The target is a bacterial 2-aminomuconate deaminase.

Target sequence: MSRRLISSGSPFEKVAGYSRAVVDGDFCFVAGTTGYDPVTKVLPEDVAEQTRNCFKVIASALKDGGFEMADLVRATYYVTDANDFDAVFKVCGETLGDIRPAATILAVSALYKPEMKVEIEVTARRRTA

Starting nanobody, numbered sequentially rather than by an antibody scheme: QVQLVESGGGLVQAGGSLRLSCAASGFTVSDYINWWYRQAPGKEREWVAAIMGRRGTTWYADSVKGRFTISRDNAKNTVYLQMNSLKPEDTAVYYCNVQEVVMHEIIEDYWGQGTQVTVSA

This is the structural model for those sequences.
């Protein structure tokens, strides 16, 4: 009853065994999100712009689950180049500065495609009034 | 210009075999997820097989596992569907489809015109 799968509509979700997001009780778990522009579908070269796109897409997935960005309690940032941490942090401050989820940032050897410089996964919890 | 051209459909008796081809131009098939879908009259279009990535990892719908084989010839930029042990319920228009899927979104989506497969009892 309380668990709901949020789908992007892609058949790859079933093939690879994942959901865009999962709502379970008071929580929303959003799958890792990369930096494609949600309107143009273009992946920008700049890691800061990729990070902004991640948050745009995450906000949309949260809304589909009945949550909002202010509900974020956890964020994990996977970055392919540690020299990009500061650019990612700057966008995080601009976007999450009043929300301040518990966060982790780390460098990884690769993401799904070599052009992807950042991937973000987040968890939201329904706030009490 | 992106183009997908299916061939190889036709009429076959139950238990028989067909091989479908999807010749692609305007892009490199190994850079994308390549799908075969089918649509029977009055039914929704459904995927039956997929091949992805430089390694050519494959997936199959349960209804065709062990009977259908998707493959790819990168030199010819062509994707194939070998259909063995065909059943009347396999009767459908078969479409090849090319997608670029970033984990949460389809960002490119191209379809061929379809090729009819009819399996008689």
């Amino acid at each position: 009853m309380s668990r709901r799968l949020i789908s992007s509509g892609s058949p790859f979700e079933k093939v690879a065994g994942y959901s865009r997001a999962v709502v379970d009780g008071d929580f929303c778990f959003v799958a890792g999100t990369t930096g494609y522009d949600p309107v143009t579908k273009v992946l920008p070269e700049d890691v800061a712009e990729q990070t902004r796109n991640c948050f745009k897409v995450i906000a949309s997935a949260l809304k589909d689950g009945g949550f909002e960005m202010a509900d974020l309690v956890r964020a994990t940032y996977y970055v392919t180049d540690a020299n990009d941490f500061d650019a990612v942090f700057k966008v995080c401050g601009e976007t999450l500065g009043d929300i301040r989820p518990a966060a982790t940032i780390l460098a990884v050897s690769a993401l799904y495609k070599p052009e992807m410089k950042v991937e973000i996964e987040v968890t939201a919890r329904r706030r009490t009034a | 210009q992106v183009q997908l051209v299916e061939s190889g459909g036709g009429l076959v008796q139950a238990g028989g075999s067909l091989r479908l081809s999807c010749a692609a131009s305007g892009f490199t098939v190994s850079d994308y997820i390549n799908w075969w879908y089918r649509q029977a009259p009055g039914k929704e279009r459904e995927w039956v097989a997929a091949i992805m990535g430089r390694r050519g990892t494959t997936w199959y719908a349960d209804s065709v596992k062990g009977r259908f084989t998707i493959s790819r010839d990168n030199a010819k930029n062509t994707v194939y569907l070998q259909m063995n042990s065909l059943k009347p319920e396999d009767t459908a228009v078969y479409y090849c489809n090319v997608q670029e899927v970033v984990m949460h979104e389809i960002i490119e989506d191209y379809w061929g015109q379809g090729t009819q497969v009819t399996v008689s009892a």

Every structure and outcome here comes from computation, and nothing has been measured.

## Step 1: positions 102 and 107

The mutations, both in the binder's CDR3, are V to I at position 102 and I to V at position 107. V102 rests against the target's Y36 and M116, and I107 against Y36 and K41.

Computed binding is essentially unchanged, so the parent sequence stays. I102 keeps only Y36 and V107 only K41, which suggests some tolerance for similar aliphatic side chains here.

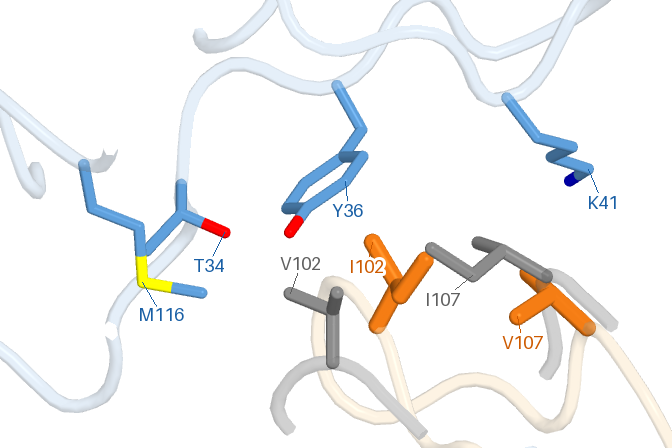
V to I at position 102 and I to V at position 107 near target T34, Y36, K41 and M116, with old side chains gray, new ones orange and target residues blue. These views use one predicted model apiece and draw its polar contacts as dashes; only those that persist from model to model count as bonds in the text.

## Step 2: positions 31, 52 and 104

This step combines D to N at position 31 (CDR1), M to F at position 52 (CDR2) and H to K at position 104 (CDR3). D31 has no steady contact, and M52 touches the target's F12 and Y112. H104 lies against target R20, its backbone hydrogen-bonded to S8.

The variant scores level with the parent sequence and is not kept. F52 preserves the methionine's contacts, while K104 leaves R20. Binder Q99 gains a hydrogen bond to target S10 as binder E105 loses its salt bridge to target K41, so gains and losses may cancel.

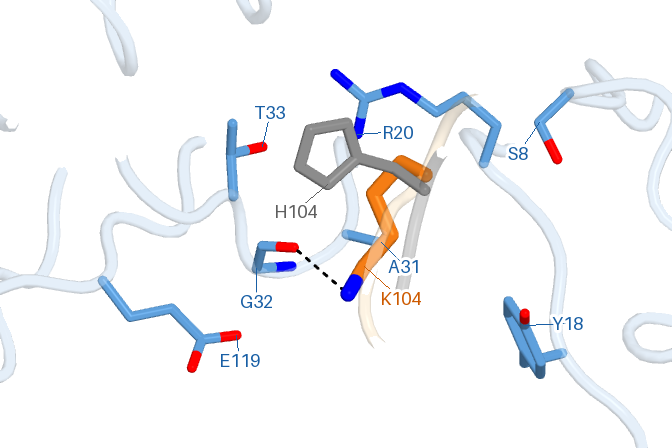
H to K at position 104, with target S8, Y18, R20 and T33.

## Step 3: positions 33, 35 and 107

Here the binder takes I to M at position 33, W to V at position 35 and I to V at position 107. In CDR1, I33 meets the target's F12 and W35 covers P11 and F12, while I107 touches Y36 and K41.

Computed binding goes down, and the mutations are dropped. The nanobody cannot be placed reliably, so there are no new contacts to read. Since V107 was tolerated in step 1, suspicion falls on CDR1, especially the loss of the large tryptophan ring.

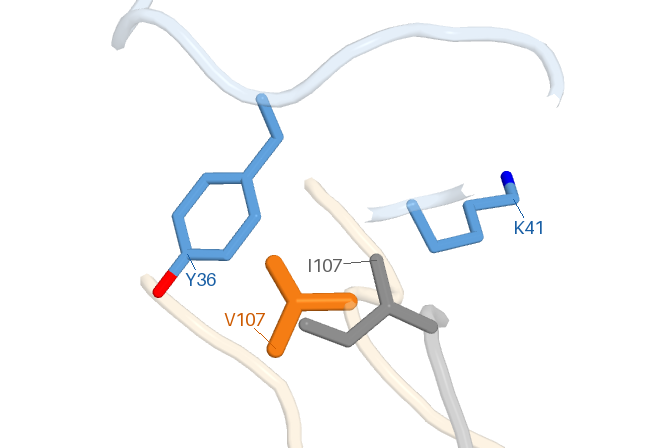
I to V at position 107, beside target Y36 and K41.

## Step 4: position 59

The only mutation is W to L at position 59, in CDR2, where the tryptophan lies against the target's F12 and V15.

This is predicted to impair binding, and W59 stays. No trustworthy complex emerges. With the neighboring residues as they are, leucine probably covers too little of this hydrophobic patch.

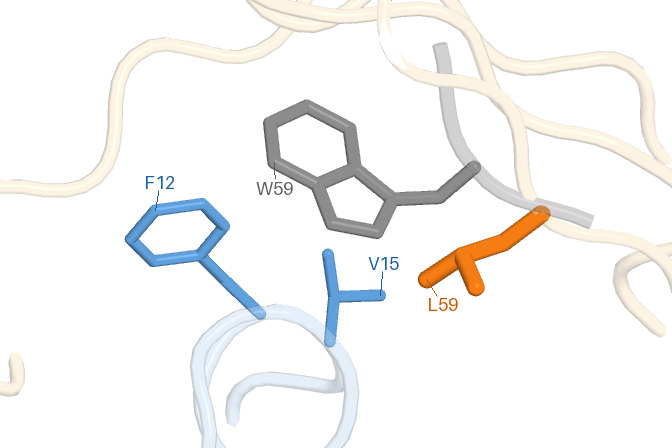
W to L at position 59, beside target F12 and V15.

## Step 5: positions 35 and 106

W to F at position 35 comes with I to V at position 106. W35 sits on the target's P11 and F12, whereas I106, in CDR3, only grazes S10, P11 and K41.

The pair is inferior by the score and is discarded. Its placement is uncertain. Because I106 makes so little contact, the smaller ring at 35 is the likelier cause.

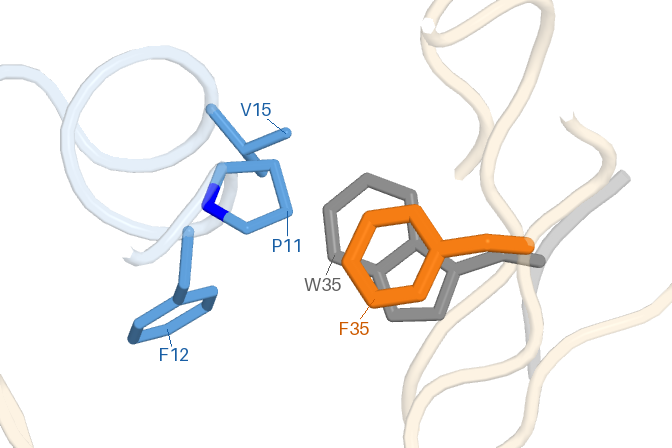
W to F at position 35, with target P11, F12 and V15.

## Step 6: positions 102 and 104

Next come V to M at position 102 and H to T at position 104. V102 touches the target's Y36 and M116, and H104 contacts R20 and, through its backbone, S8.

Computed binding goes up, and this becomes the parent sequence. M102 lies on Y36 and T104 on R20, with no added contacts to explain the gain. A flexible methionine or a compact threonine may simply fit better.

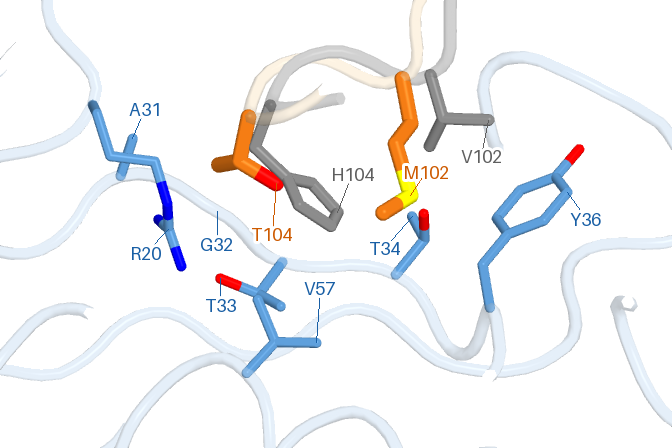
H to T at position 104 and V to M at position 102, among target R20, A31, T33, T34 and Y36.

## Step 7: positions 33, 105 and 106

The mutations are I to T at position 33, E to Y at position 105 and I to L at position 106. I33 touches the target's F12, E105 forms a salt bridge with K41, and I106 rests on S10.

The result scores far below the parent sequence and is set aside. No dependable arrangement is found. A polar threonine may suit F12 poorly, but either CDR3 mutation could also be responsible.

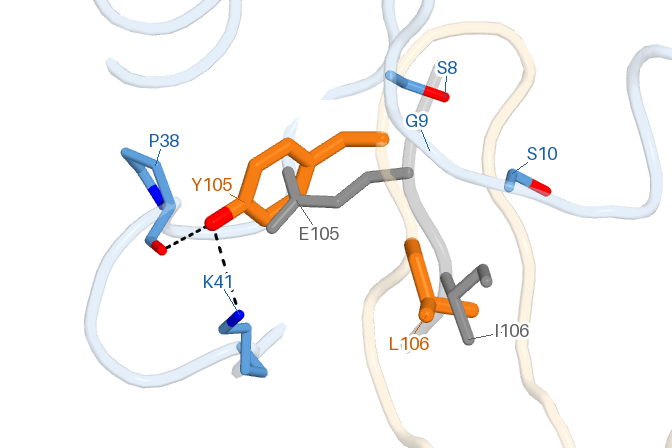
E to Y at position 105 and I to L at position 106, near target S10, P38 and K41.

## Step 8: position 100

This step makes one CDR3 mutation, E to Y at position 100. The glutamate lies along the target's K113 and forms a salt bridge with it.

The tyrosine is predicted to improve binding and joins the parent sequence. Y100 hydrogen-bonds to target Y36 and nestles against Y36, Y112 and K113, while the backbone of binder I106 gains a hydrogen bond to target K41. An exposed salt bridge is often worth little, and a ring that buries surface while offering a hydroxyl plausibly does more.

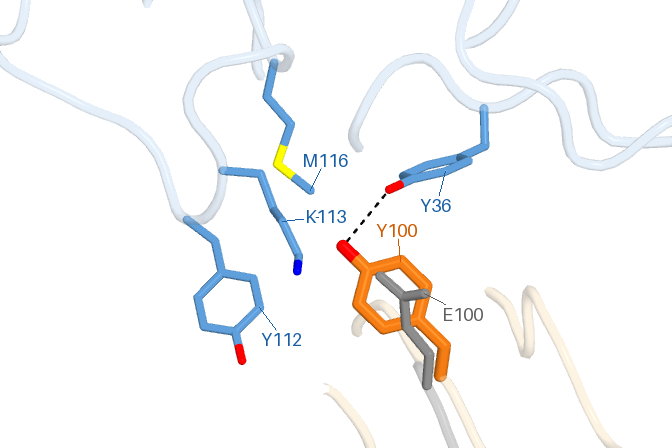
E to Y at position 100, with target Y36, Y112, K113 and M116.

## Step 9: positions 52, 100 and 106

M to V at position 52 is joined by Y to Q at position 100 and I to H at position 106. M52 touches the target's F12, and Y100 engages Y36, Y112 and K113. I106 rests on S10, with a backbone hydrogen bond to K41.

Computed binding falls, so the parent sequence stands. V52 still reaches F12, and H106 spreads over S8 to S10 without the K41 bond. Q100 holds Y36 but not Y112 or K113, and binder M102 loses target T34, Y112 and M116. Thinner packing around CDR3 is a reasonable explanation.

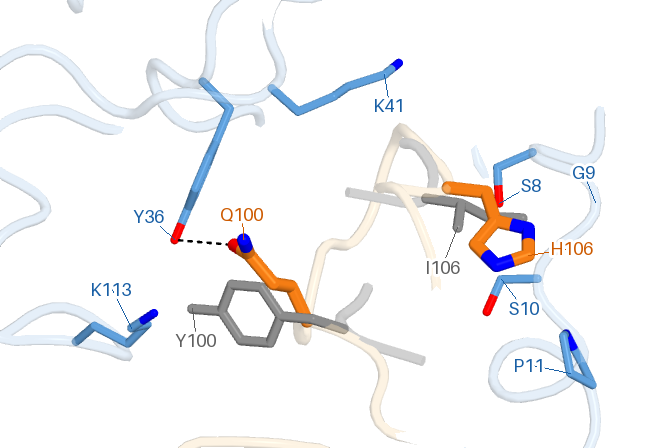
I to H at position 106 and Y to Q at position 100, near target S8, S10, Y36, K41 and K113.

## Step 10: positions 52 and 104

The binder receives M to S at position 52 and T to I at position 104. M52 contacts the target's F12. In the current model, T104 fits against R20 and A31, hydrogen-bonding to T33 and, through its backbone, to R20.

The variant is far inferior by the score and is not kept. S52 no longer reaches F12. I104 extends to target V57 and A61 but has no hydroxyl, and the T33 bond disappears. Either loss could matter.

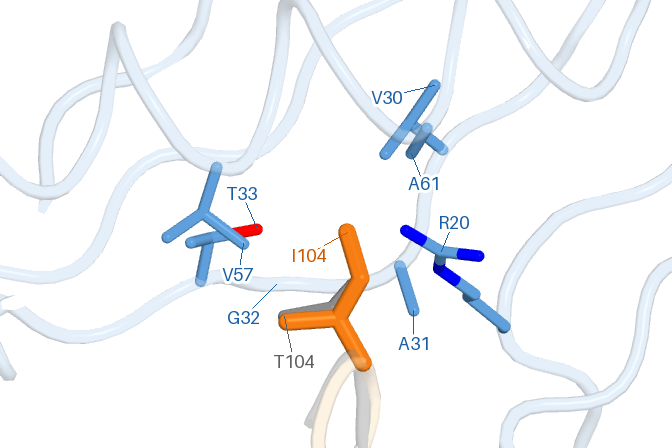
T to I at position 104, among target R20, A31, T33, V57 and A61.

## Step 11: position 108

The mutation is E to D at position 108, a CDR3 residue with no lasting target contact.

It scores below the parent sequence, and E108 remains. D108 makes no steady contact either, yet binder T104 and I106 lose their hydrogen bonds to target T33 and K41, and M102 leaves Y112. The shorter side chain may act indirectly, by changing the loop's shape.

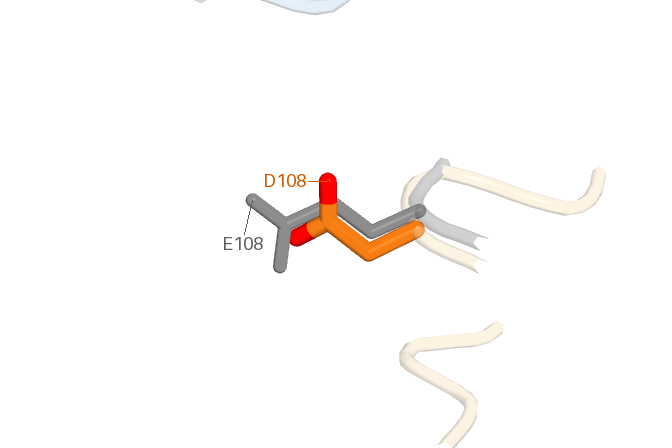
E to D at position 108, with no target residue close enough to draw.

## Step 12: positions 35, 52 and 106

This step brings W to I at position 35, M to L at position 52 and I to L at position 106. W35 spans the target's P11, F12 and V15, M52 touches F12, and I106 contacts S10 and K41.

Computed binding drops sharply, and none is retained. The complex is too uncertain to interpret, although the result fits the earlier setbacks when W35 was replaced by something smaller.

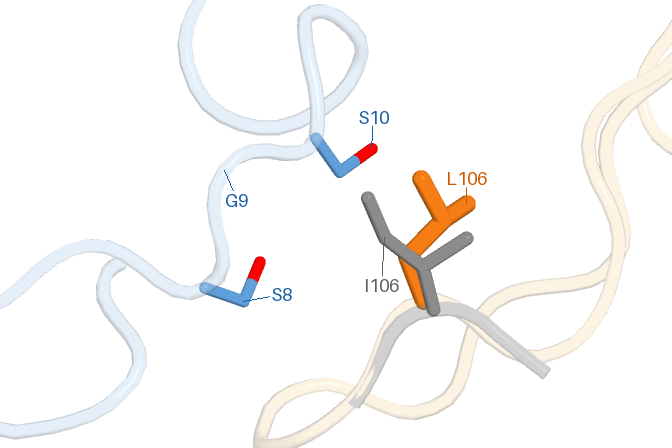
I to L at position 106, beside target S8, G9 and S10.

## Step 13: positions 31, 101 and 104

The mutations are D to N at position 31, V to I at position 101 and T to K at position 104. D31 brushes the target's K113, and V101 brushes S10, F12 and Y18. T104 engages R20, A31 and T33.

Together they are predicted to impair binding greatly and are rejected, with no credible placement. N31 and K104 were tolerated in step 2, but lysine now displaces threonine rather than histidine and may forfeit its snug fit. The bulkier I101 could also contribute.

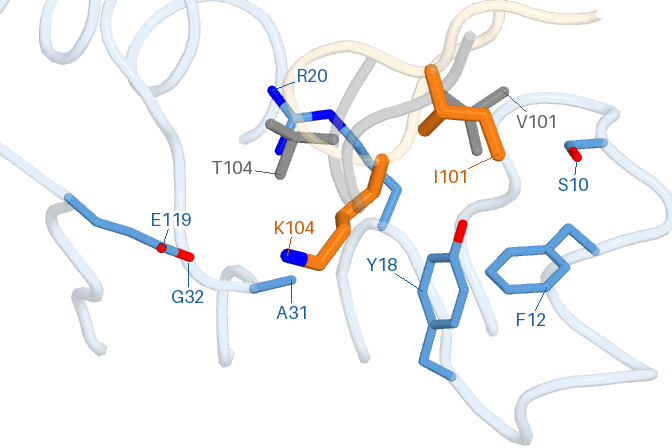
T to K at position 104 and V to I at position 101, near target S10, F12, Y18 and R20.

## Step 14: positions 33, 59 and 99

I to F at position 33 accompanies W to A at position 59 and Q to E at position 99. I33 touches the target's F12, W59 covers F12 and V15, and Q99, in CDR3, hydrogen-bonds to S10.

This variant scores far below the parent sequence, which stays. No reliable complex is available to show why. Alanine would strip cover from the hydrophobic patch, but crowding at 33 or the new charge at 99 may also count.

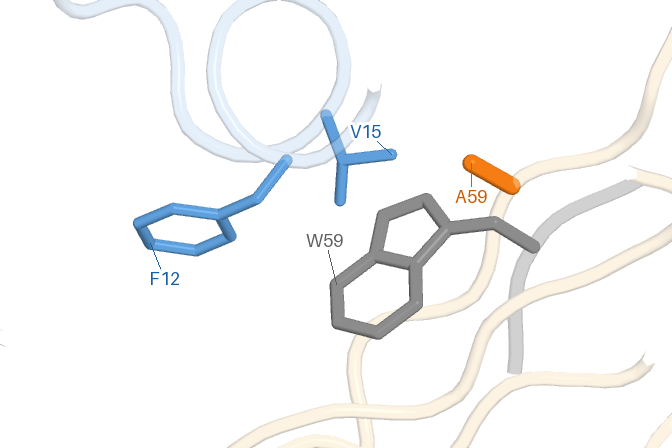
W to A at position 59, beside target F12 and V15.

## Step 15: positions 52, 59 and 105

Here the mutations are M to Y at position 52, W to T at position 59 and E to L at position 105. M52 touches the target's F12, and W59 both F12 and V15. E105 pairs with K41 and lies against V57.

The combination is superior by the score and becomes the parent sequence. Y52 covers F12 and V15, T59 keeps V15, and L105 trades the salt bridge for packing against P38 and K41. The ring at 52 may take over the tryptophan's job, which would explain why shrinking 59 is tolerated here but not in step 4. No single mutation can be credited.

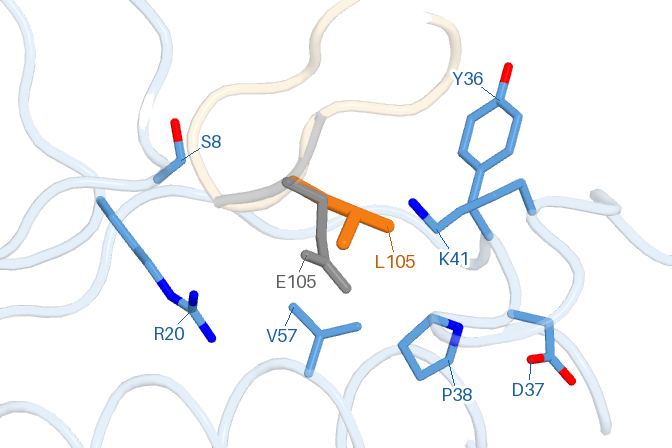
E to L at position 105, among target Y36, P38, K41 and V57.

## Step 16: position 52

The single mutation is Y to H at position 52, whose ring lies on the target's F12 and V15.

Computed binding goes down steeply, and Y52 is kept. The nanobody's position becomes uncertain. Histidine is smaller and more polar, and probably covers the patch poorly now that W59 is gone.

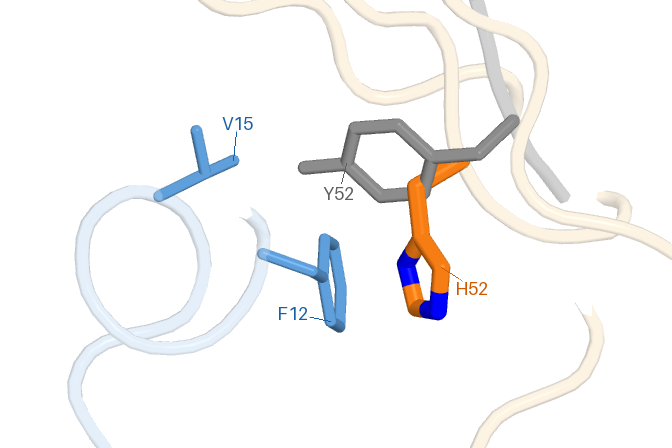
Y to H at position 52, beside target F12 and V15.

## Step 17: position 103

This step tests M to A at position 103, in CDR3. The methionine fits against the target's Y18 and A31.

Alanine is predicted to impair binding severely and is not adopted. A103 makes a backbone hydrogen bond to Y18, but the packing is gone and binder T104 loses its bond to target T33. The long side chain likely fills space and steadies its neighbor.

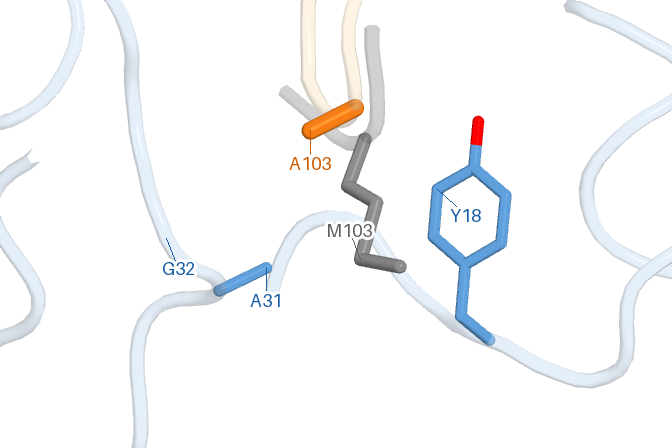
M to A at position 103, with target Y18, A31 and G32.

## Step 18: positions 59, 100 and 104

The mutations are T to S at position 59, Y to L at position 100 and T to I at position 104. T59 touches the target's V15. Y100 lies against Y36 and K113 and hydrogen-bonds to both, while T104 contacts R20 and A31 and bonds to T33.

The variant is far inferior by the score, leaving the parent sequence in place. S59 keeps V15, but L100 hardly reaches its partners, and I104 again lacks the T33 bond. Removing the hydroxyls at 100 and 104, along with the ring, probably costs more than the new hydrophobic contacts return.

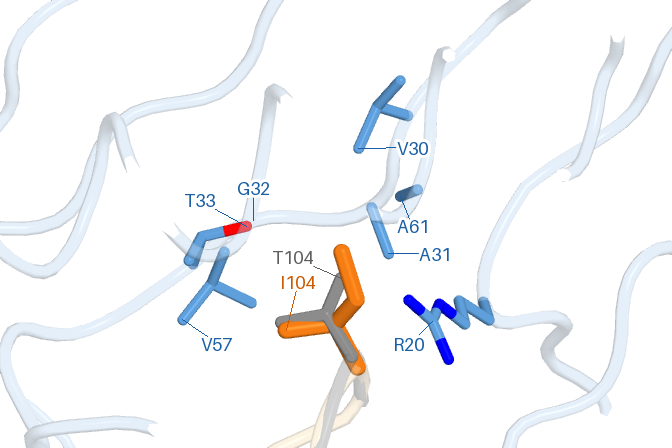
T to I at position 104, among target R20, A31, T33 and V57.

## What this target wants from a binder

The best design comes from step 15 and carries Y52, T59, Y100, M102, T104 and L105. It scores far above the starting nanobody, and its predicted interface is moderately confident.

Final sequence: QVQLVESGGGLVQAGGSLRLSCAASGFTVSDYINWWYRQAPGKEREWVAAIYGRRGTTTYADSVKGRFTISRDNAKNTVYLQMNSLKPEDTAVYYCNVQYVMMTLIIEDYWGQGTQVTVSA

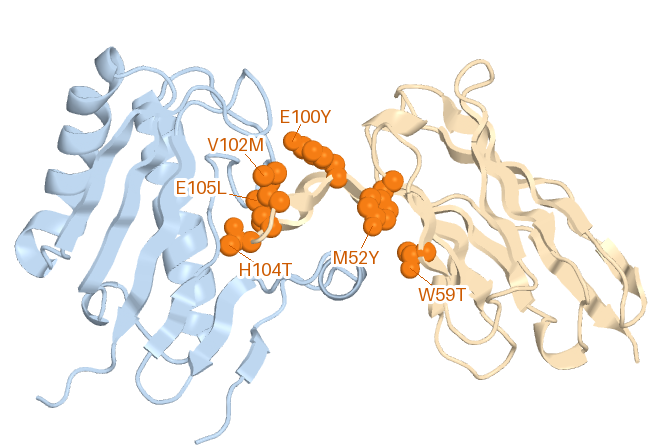
The final complex, with the target pale blue, the binder pale orange and side chains that differ from the start as orange spheres.

The predictions favor broad hydrophobic cover for the target's P11, F12 and V15, supplied by binder I33, W35, framework W47 and a large aromatic in CDR2. Tyrosine at 52 with threonine at 59 serves well.

In CDR3, they favor tyrosine at 100 to pack and hydrogen-bond with target Y36 and K113, and a long hydrophobic side chain at 103 against Y18 and A31. With less certainty, because these arrived in combinations, they favor methionine at 102 beside Y36, Y112 and M116, a small hydroxyl-bearing residue at 104 near T33, and leucine at 105 against P38 and K41. Binder Q99 and I106 add hydrogen bonds to target S10 and K41. Neither starting salt bridge appears essential.

The predictions argue against shrinking W35 or M103, putting histidine at 52, or removing W59 without another ring to cover its patch. They also discourage shortening E108, even though it makes no steady contact with the target.